# Editing a minibinder against Tgr7_1196

The starting design is a 64-residue minibinder that lays two helices against its target, the nucleotide-binding protein Tgr7_1196 from Thioalkalivibrio sulfidiphilus.

Target: MPSFDVVSEVDMQELRNAVDQTQREIDTRYDFKGTAAAIELNEMELTLFGDAEFQVEQVMDILVQKIAKRGIDVGCLEPGKLEEGGGKARRVVKVLAGIETDTARKIVKLIKEAKLKVQAAIQGDKVRVTGKKRDDLQEVIALLRQADVGLPLQYNNFRD

Starting binder: MSLNPKTSPRARRYFRLYLRKYRRYRRILRRRRGRMSPGERRRVEQRIREFGQIAAPLAAFRPQ

Folding the sequences together gives this model.
């Protein structure tokens, strides 16, 4: 039977490249010289630094531009609270990847409520969708592209 | 592997934020062009380009 996977993946090499471009722009811009402006990536967490909230926001704007230009869905970014102290500011930004159980259940529920002619099964950090016809699978994709499940989705591993 | 995105609903919220920033900076440029230094103007124009590129996936928006 035709099938595919619903996943949430981030190309980590492209993400690292976007972070590097962001840091290079920070390093070359005159308005950042002598300031705390910086960006770091550790595993799935970004940390944005600045002298104050406005500069953390400037770093975020640069990052979003570089990520979008490299074809990464900016919806994978989840900004945390601003932390201020010692005349500096920082913000942790999580990179969302993999489909957690609660999100997977939401996806399955959406598919079930739409009464589409498919079966959806949770498999680890992804959801497998199986159906009789390819057109039925395309209806699922169309549904999920409109749904807000809290992170970007991609569709791969198409099988007959 | 390159992720070639179709825009998520979550990304659309980001794009709408940047569309508002784009429009705001366009108004600043229009209203203050004669009172801006060359450096200020260049910075504002750079922001307009950056915000427009980020917001470009929105179907109702076509940046210059």
């Amino acid at each position: 039977m035709p099938s595919f996977d619903v996943v949430s993946e981030v190309d980590m090499q492209e993400l690292r490249n976007a972070v590097d471009q962001t840091q290079r722009e920070i390093d070359t811009r005159y308005d950042f010289k002598g300031t705390a402006a910086a960006i770091e990536l550790n595993e799935m967490e970004l940390t944005l630094f600045g002298d104050a909230e406005f500069q953390v926001e400037q770093v975020m704007d640069i990052l979003v531009q570089k990520i979008a230009k490299r074809g990464i869905d900016v919806g994978c970014l989840e900004p945390g609270k601003l932390e201020e102290g010692g005349g500096k500011a920082r913000r942790v930004v999580k990179v969302l990847a993999g489909i957690e159980t609660d999100t997977a259940r939401k996806i399955v529920k959406l598919i079930k409520e739409a009464k589409l002619k498919v079966q959806a099964a949770i498999q680890g950090d992804k959801v497998r969708v199986t159906g009789k016809k390819r057109d039925d699978l395309q209806e699922v994709i169309a549904l999920l592209r409109q749904a807000d499940v809290g992170l970007p989705l991609q569709y791969n591993n198409f099988r007959d | 592997m390159s992720l070639n995105p179709k825009t998520s609903p979550r990304a659309r919220r980001y794009f709408r934020l940047y569309l508002r920033k784009y429009r705001r900076y366009r108004r600043i440029l229009r209203r203050r062009r004669g009172r801006m230094s060359p450096g200020e103007r260049r910075r504002v124009e750079q922001r307009i380009r950056e915000f427009g590129q980020i917001a470009a996936p929105l179907a109702a928006f076509r940046p210059q």

On the binder's first helix, Arg10 hydrogen-bonds to the target's backbone, Tyr14 rests on target Met60, Val74 and Gly75, and Tyr18 and Lys21 engage target Asp61. On the second, Ile54 lies against target Val64 and Gln65.

All structures and binding outcomes here are computed, and none has been measured. Each mutant is made from, and compared with, the best design so far, called the incumbent.

## 1. A11V/I54V

In the model, does A11V/I54V tighten or loosen the complex?

Prediction: It tightens it greatly, and this mutant becomes the incumbent. Binder Val11 rests on target Asp73, which alanine only grazed. The shorter binder Val54 keeps target Val64 and Gln65 and adds Asp61. The binder shifts, bringing its Tyr14 onto target Val64, so better overall seating may explain the gain.

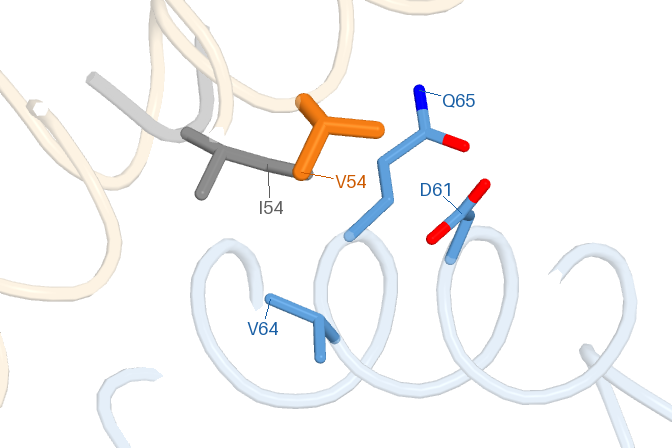
I54V beside target Asp61, Val64 and Gln65, with the old side chain gray, the new one orange and target residues blue. Only one of the repeated predictions is pictured each time, with dashes for its possible hydrogen bonds; the discussion ignores those that don't recur across predictions.

## 2. K6D/E50K

Should I prioritize K6D/E50K when choosing binders to make?

Prediction: No, expected binding falls sharply. In the incumbent, Lys6 has no lasting contact, while Glu50 forms a salt bridge with target Arg29. Reversing that charge may hurt, but the mutant cannot be placed reliably and neither edit is tested alone.

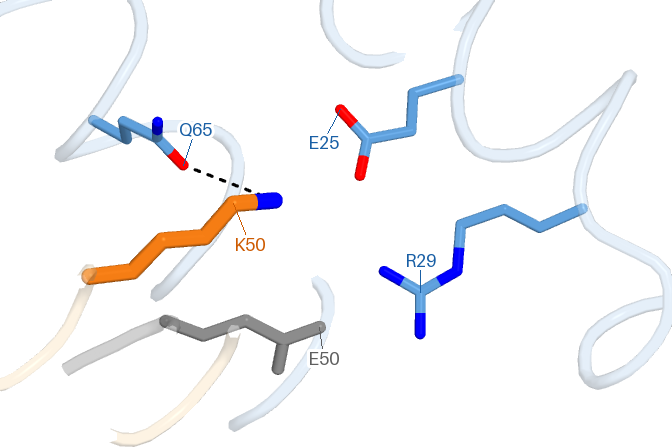
E50K near target Glu25, Arg29 and Gln65.

## 3. S8R/K21R

Does S8R/K21R weaken or strengthen the modelled grip?

Prediction: It weakens it severely. Binder Ser8 had hydrogen-bonded to target Asp73, and binder Lys21 had paired with target Asp61. No dependable arrangement emerges. Since K21R preserves charge, crowding from arginine at the small serine's site is a plausible cause.

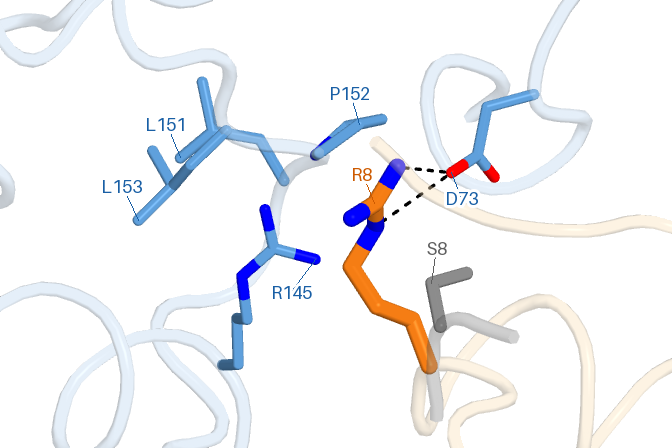
S8R near target Asp73, Arg145 and Pro152.

## 4. R10Y/Y18M

Does R10Y/Y18M weaken the predicted interaction?

Prediction: Yes, by a lot. The edits remove the binder groups that hydrogen-bond to the target's Gly75 backbone and Asp61, along with the charge that pairs with its Asp148. These losses may be why the binder finds no clear seat.

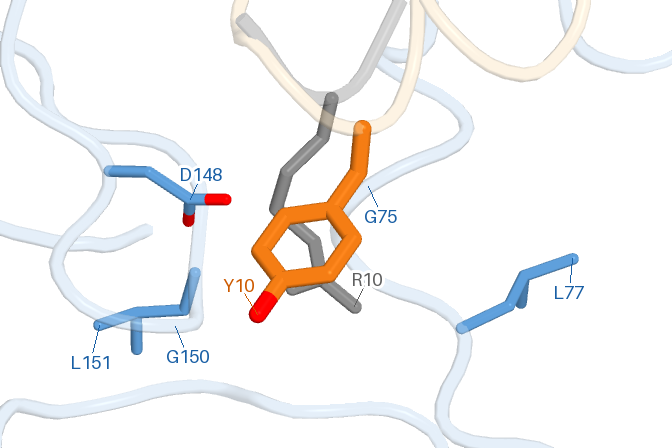
R10Y, overlaid on the incumbent's pose, near target Gly75, Asp148 and Leu151.

## 5. P5D/Y14F

Would P5D/Y14F strengthen the computed grip?

Prediction: No, it weakens it greatly. Binder Pro5 had no persistent partner, while binder Tyr14 lay on target Val64 and Val74. Phenylalanine keeps the ring, so those contacts do not explain the drop, and the mutant's placement is uncertain.

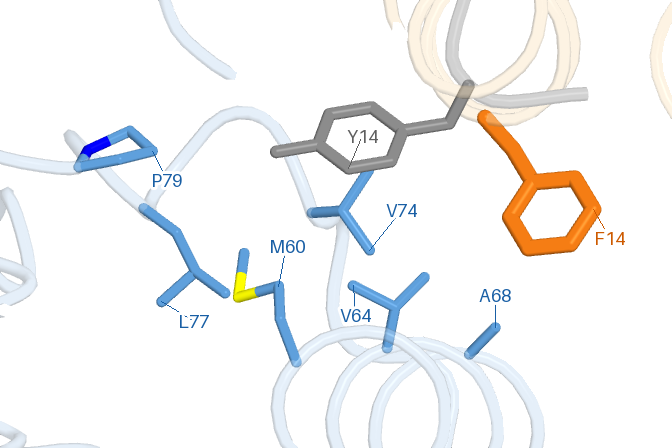
Y14F near target Met60, Val64 and Val74.

## 6. P9Q/R43K

What would you expect P9Q/R43K to do to binding?

Prediction: Probably weaken it. Binder Pro9 fits against target Gln146 and Asp148, whereas glutamine only brushes that stretch. Binder position 43 has no stable contact either way, which suggests that losing the compact proline ring is the larger cost.

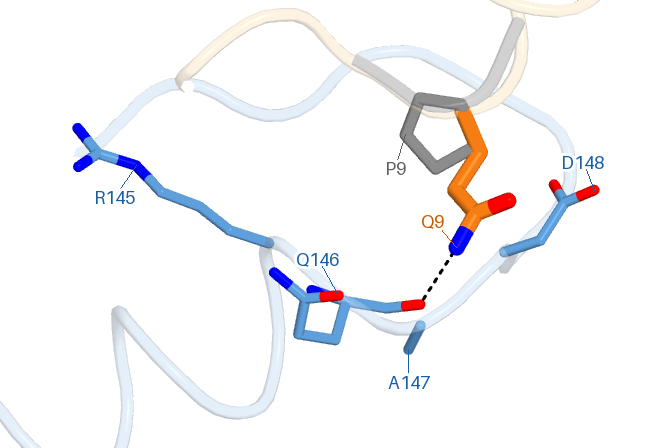
P9Q beside target Gln146, Ala147 and Asp148.

## 7. V11H/F61Y

Does V11H/F61Y tighten or loosen the modelled complex?

Prediction: It tightens it, and both edits are carried forward. Binder position 11 trades target Asp73 for Val74. Binder Tyr61 keeps phenylalanine's packing on the target's Gly71–Asp73 loop and adds a hydrogen bond to the Asp73 backbone. Gaining a polar bond without giving up packing may help, though the histidine could also contribute.

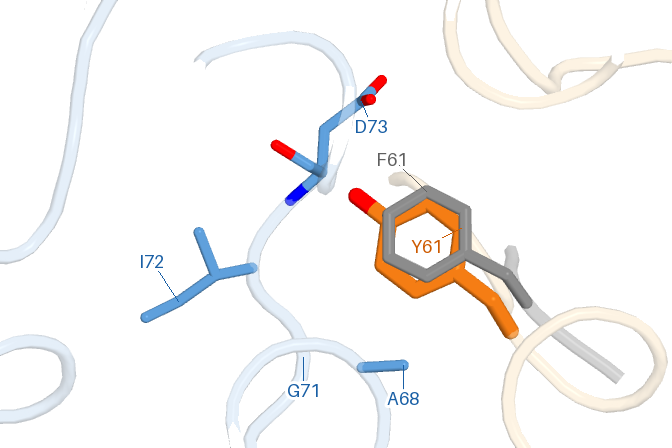
F61Y beside target Gly71, Ile72 and Asp73.

## 8. Q46R/E50K

Does Q46R/E50K deserve priority for synthesis?

Prediction: No, computed binding drops steeply. The incumbent's Gln46 skims target Arg29 and Asp31, and its Glu50 pairs with that arginine. Two new positive charges here may repel target Arg29, although there is no trustworthy structure to show it.

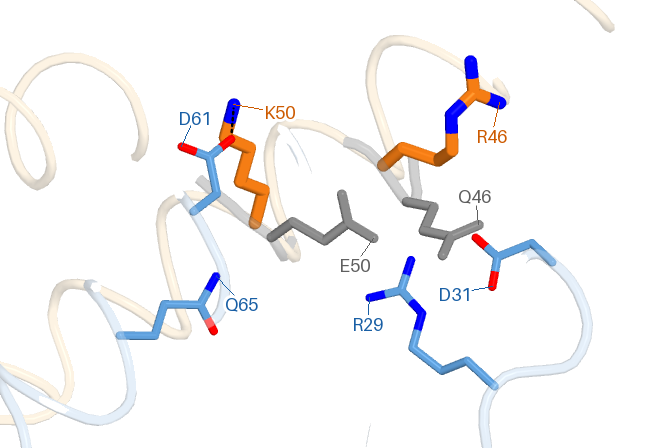
Q46R/E50K near target Arg29, Asp31 and Gln65.

## 9. K6D/R47G

Is the predicted grip weaker or stronger with K6D/R47G?

Prediction: Much weaker. Binder Asp6 turns a like-charge encounter with target Arg145 into a salt bridge, but binder Gly47 gives up arginine's bridge to target Asp61. Glycine also tends to destabilize helices, which may add to the cost. An attractive new charge pair does not guarantee a better design.

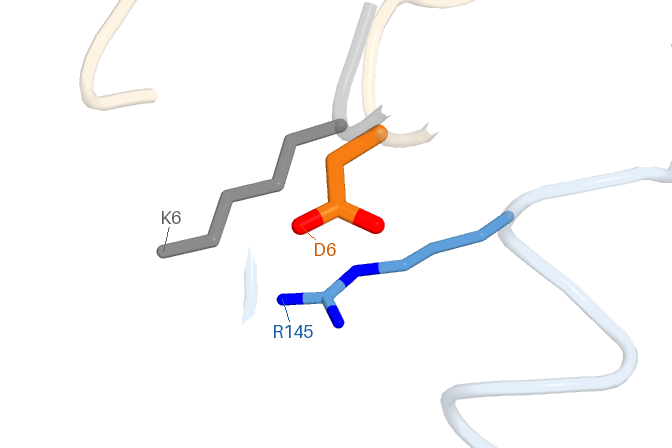
K6D beside target Arg145.

## 10. Q53R/L58F

Does Q53R/L58F weaken the modelled interaction?

Prediction: Yes, substantially. Binder Gln53 had a backbone hydrogen bond to target Gln65, and binder Leu58 nestled among target Val64, Ala68 and Val74. A rigid ring may fit poorly there, but the docking is unresolved and the arginine could share the blame.

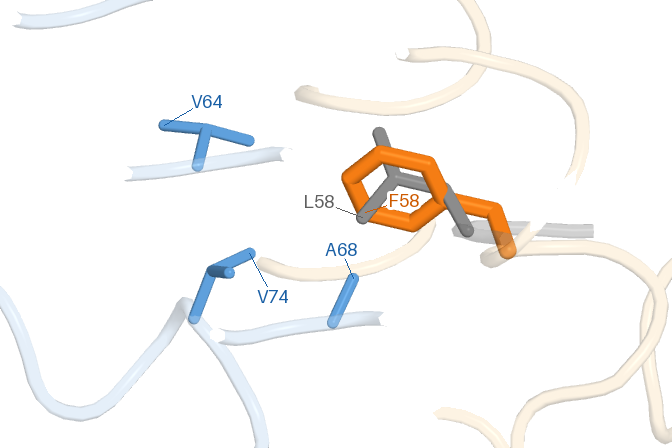
L58F near target Val64, Ala68 and Val74.

## 11. E50K/P57A

Would E50K/P57A strengthen the binder's predicted hold?

Prediction: Yes, and this mutant becomes the incumbent. Binder Lys50 gives up the bridge to target Arg29, now a like-charged neighbor, but pairs with target Glu25 and hydrogen-bonds to Gln65. Binder Ala57 touches target Gln65 and Lys69, where proline touched Ala68 and Lys69. Removing proline may relax the helix and help lysine reach its partners. E50K fares badly in mutants 2 and 8, so its companion edit seems to matter.

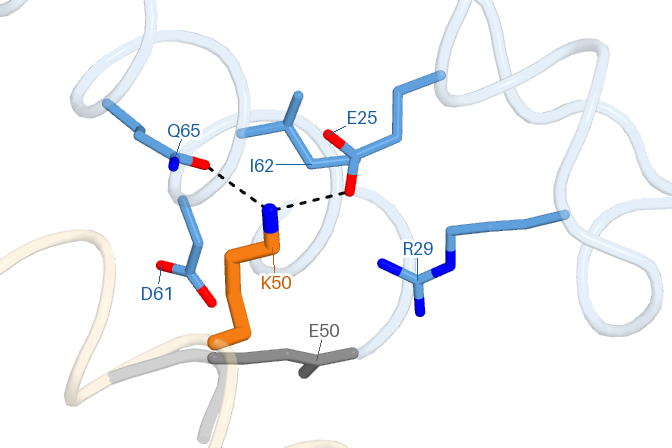
E50K among target Glu25, Arg29 and Gln65.

## 12. Y14N/A57H

What is Y14N/A57H expected to do to binding strength?

Prediction: Probably reduce it greatly. Asparagine lacks the ring that covers target Val64 and Val74, and histidine adds bulk beside target Gln65 and Lys69. Either could explain why the binder has no well-defined position.

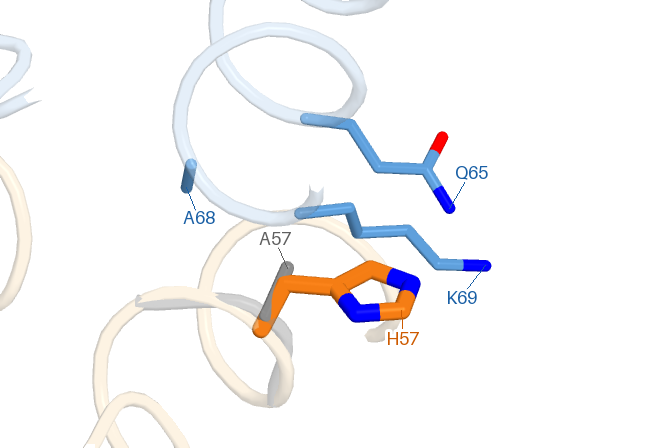
A57H, superimposed on the incumbent's pose, near target Gln65, Ala68 and Lys69.

## 13. L58Y/Y61A

In the model, is the complex tighter or looser with L58Y/Y61A?

Prediction: Far looser. A larger, more polar side chain replaces the leucine on target Val64 and Val74, while alanine removes the ring and hydroxyl that meet the target's Gly71–Asp73 loop. With no reliable geometry, crowding and lost contact both remain possible causes.

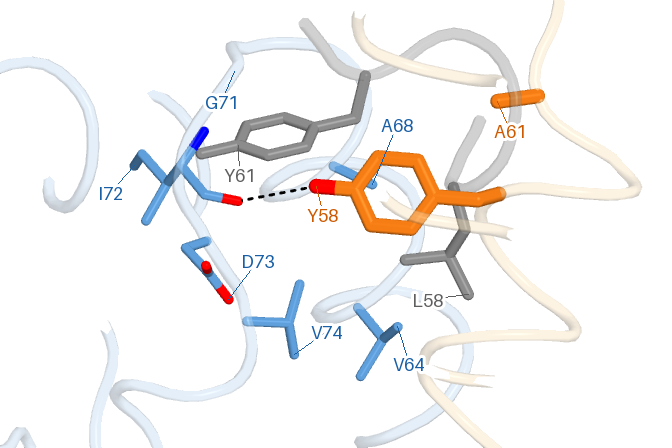
L58Y/Y61A near target Val64, Gly71, Asp73 and Val74.

## 14. R10L/K50D

Should I move R10L/K50D up the list of binders to make?

Prediction: There is no particular reason to, as expected binding is about the same, and the incumbent stays. Binder Leu10 loses arginine's hydrogen bonds but still lies on target Gly75, Gly150 and Leu151. Binder Asp50 pairs with target Arg29 in place of Glu25. These trades may be individually mild, or they may cancel.

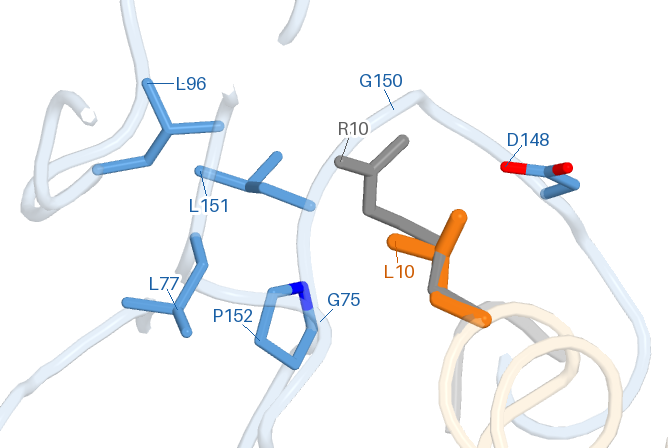
R10L among target Gly75, Gly150 and Leu151.

## 15. H11Y/Q53L

Does H11Y/Q53L strengthen or weaken the computed grip?

Prediction: It weakens it greatly. Binder position 11 leaves target Val74 for Gln65, Ala68 and Lys69, and binder position 53 moves from the edge of target Gln65 to Pro79. These contacts belong to a different docking arrangement, perhaps because the original cannot accommodate the tyrosine.

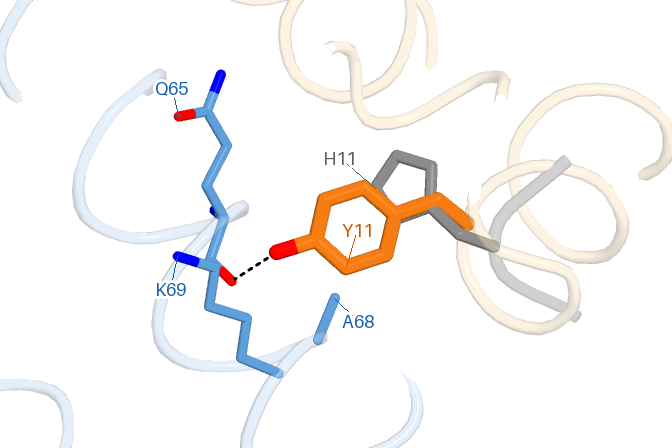
H11Y near target Gln65, Ala68 and Lys69, with the old binder laid onto the new pose.

## 16. R10Q/Y61T

Does R10Q/Y61T weaken the predicted interaction?

Prediction: No, it is essentially unaffected, and the incumbent is retained. Binder Gln10 loses arginine's bonds to the target backbone but keeps most of its packing and hydrogen-bonds to target Asp148. Binder Thr61 covers less of the loop and bonds to the backbone of target Ala68 instead of Asp73. The replacement bonds may offset the losses.

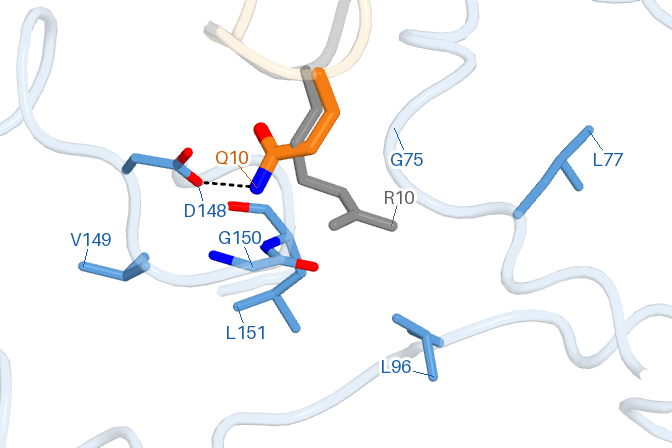
R10Q among target Gly75, Asp148 and Leu151.

## 17. Y18D/A57L

Would Y18D/A57L strengthen the modelled hold?

Prediction: No, it weakens it severely. Binder Tyr18 had hydrogen-bonded to target Asp61 and touched Val64. Aspartate may repel that acid, and leucine may crowd target Gln65 and Lys69, though no convincing complex forms to support either idea.

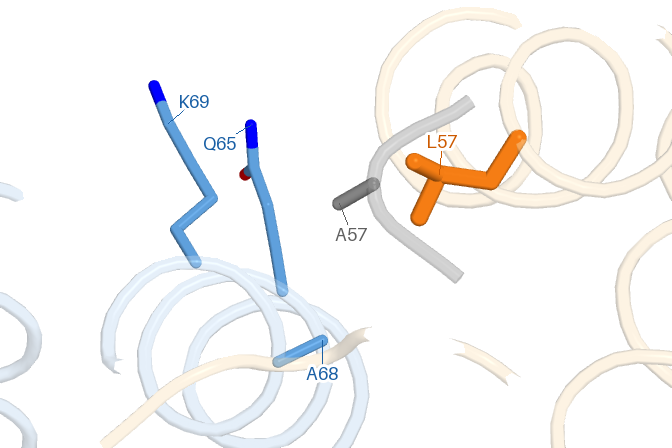
A57L, placed on the incumbent's pose, near target Gln65, Ala68 and Lys69.

## 18. Y18K/Y61T

What effect on binding, if any, would you expect from Y18K/Y61T?

Prediction: It probably weakens it. Binder Lys18 forms a salt bridge with target Asp61 but loses tyrosine's packing there and on Val64. Binder Thr61 again bonds to target Ala68. Since Y61T is tolerated in mutant 16, the missing ring at binder position 18 is the likelier cost.

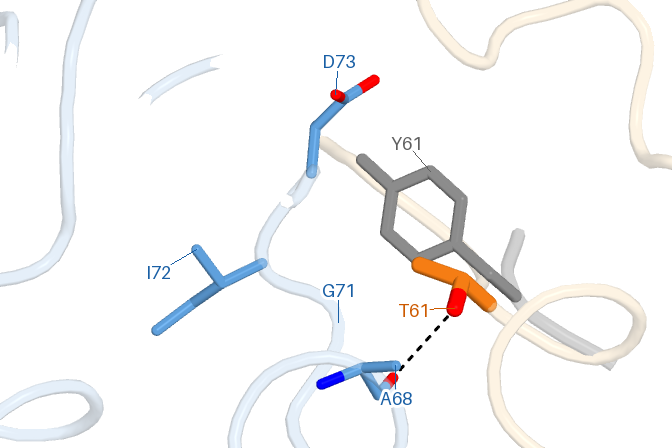
Y61T beside target Ala68, Gly71 and Asp73.

## The final design and what the target wants

The best design is mutant 11, predicted to bind far better than the start. Its net edits are A11H/E50K/I54V/P57A/F61Y.

Final binder: MSLNPKTSPRHRRYFRLYLRKYRRYRRILRRRRGRMSPGERRRVEQRIRKFGQVAAALAAYRPQ

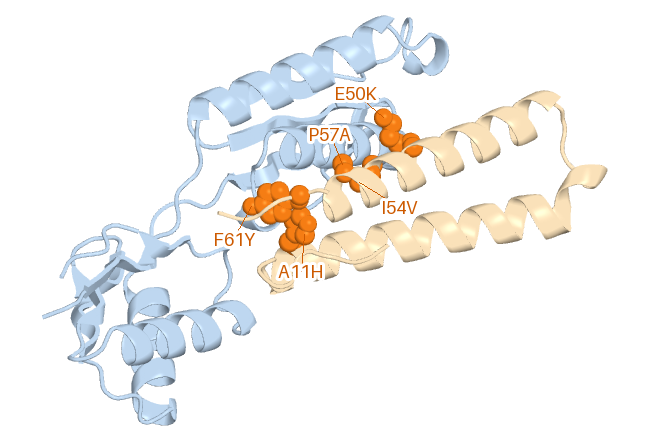
The final complex, with the target pale blue, the binder pale orange and side chains that differ from the start as orange spheres.

The predictions favor close-fitting cover over target Val64 and Val74, supplied by binder His11, Tyr14, Tyr18, Val54 and Leu58. They also favor compact binder residues at positions 9 (proline) and 57 (alanine). Around this core, binder Ser8, Arg13 and Lys21 meet target Asp73, Asp148 and Asp61, respectively.

Other binder positions allow some choice. Position 61 suits a hydroxyl that reaches the target backbone, from tyrosine or threonine. Position 10 accepts arginine, leucine or glutamine against target Gly75, Gly150 and Leu151. Position 50 can take either charge, pairing with target Glu25 or Arg29, depending on the accompanying edits.

The predictions argue against replacing binder Tyr14 or Tyr18, adding bulk at 8, 57 or 58, and placing tyrosine at 10 or 11, aspartate at 6 or glycine at 47. Every mutant pairs two edits, so these preferences are inferences. Overall, the predictions favor preserving the snug core and adding polar bonds where they cost no packing.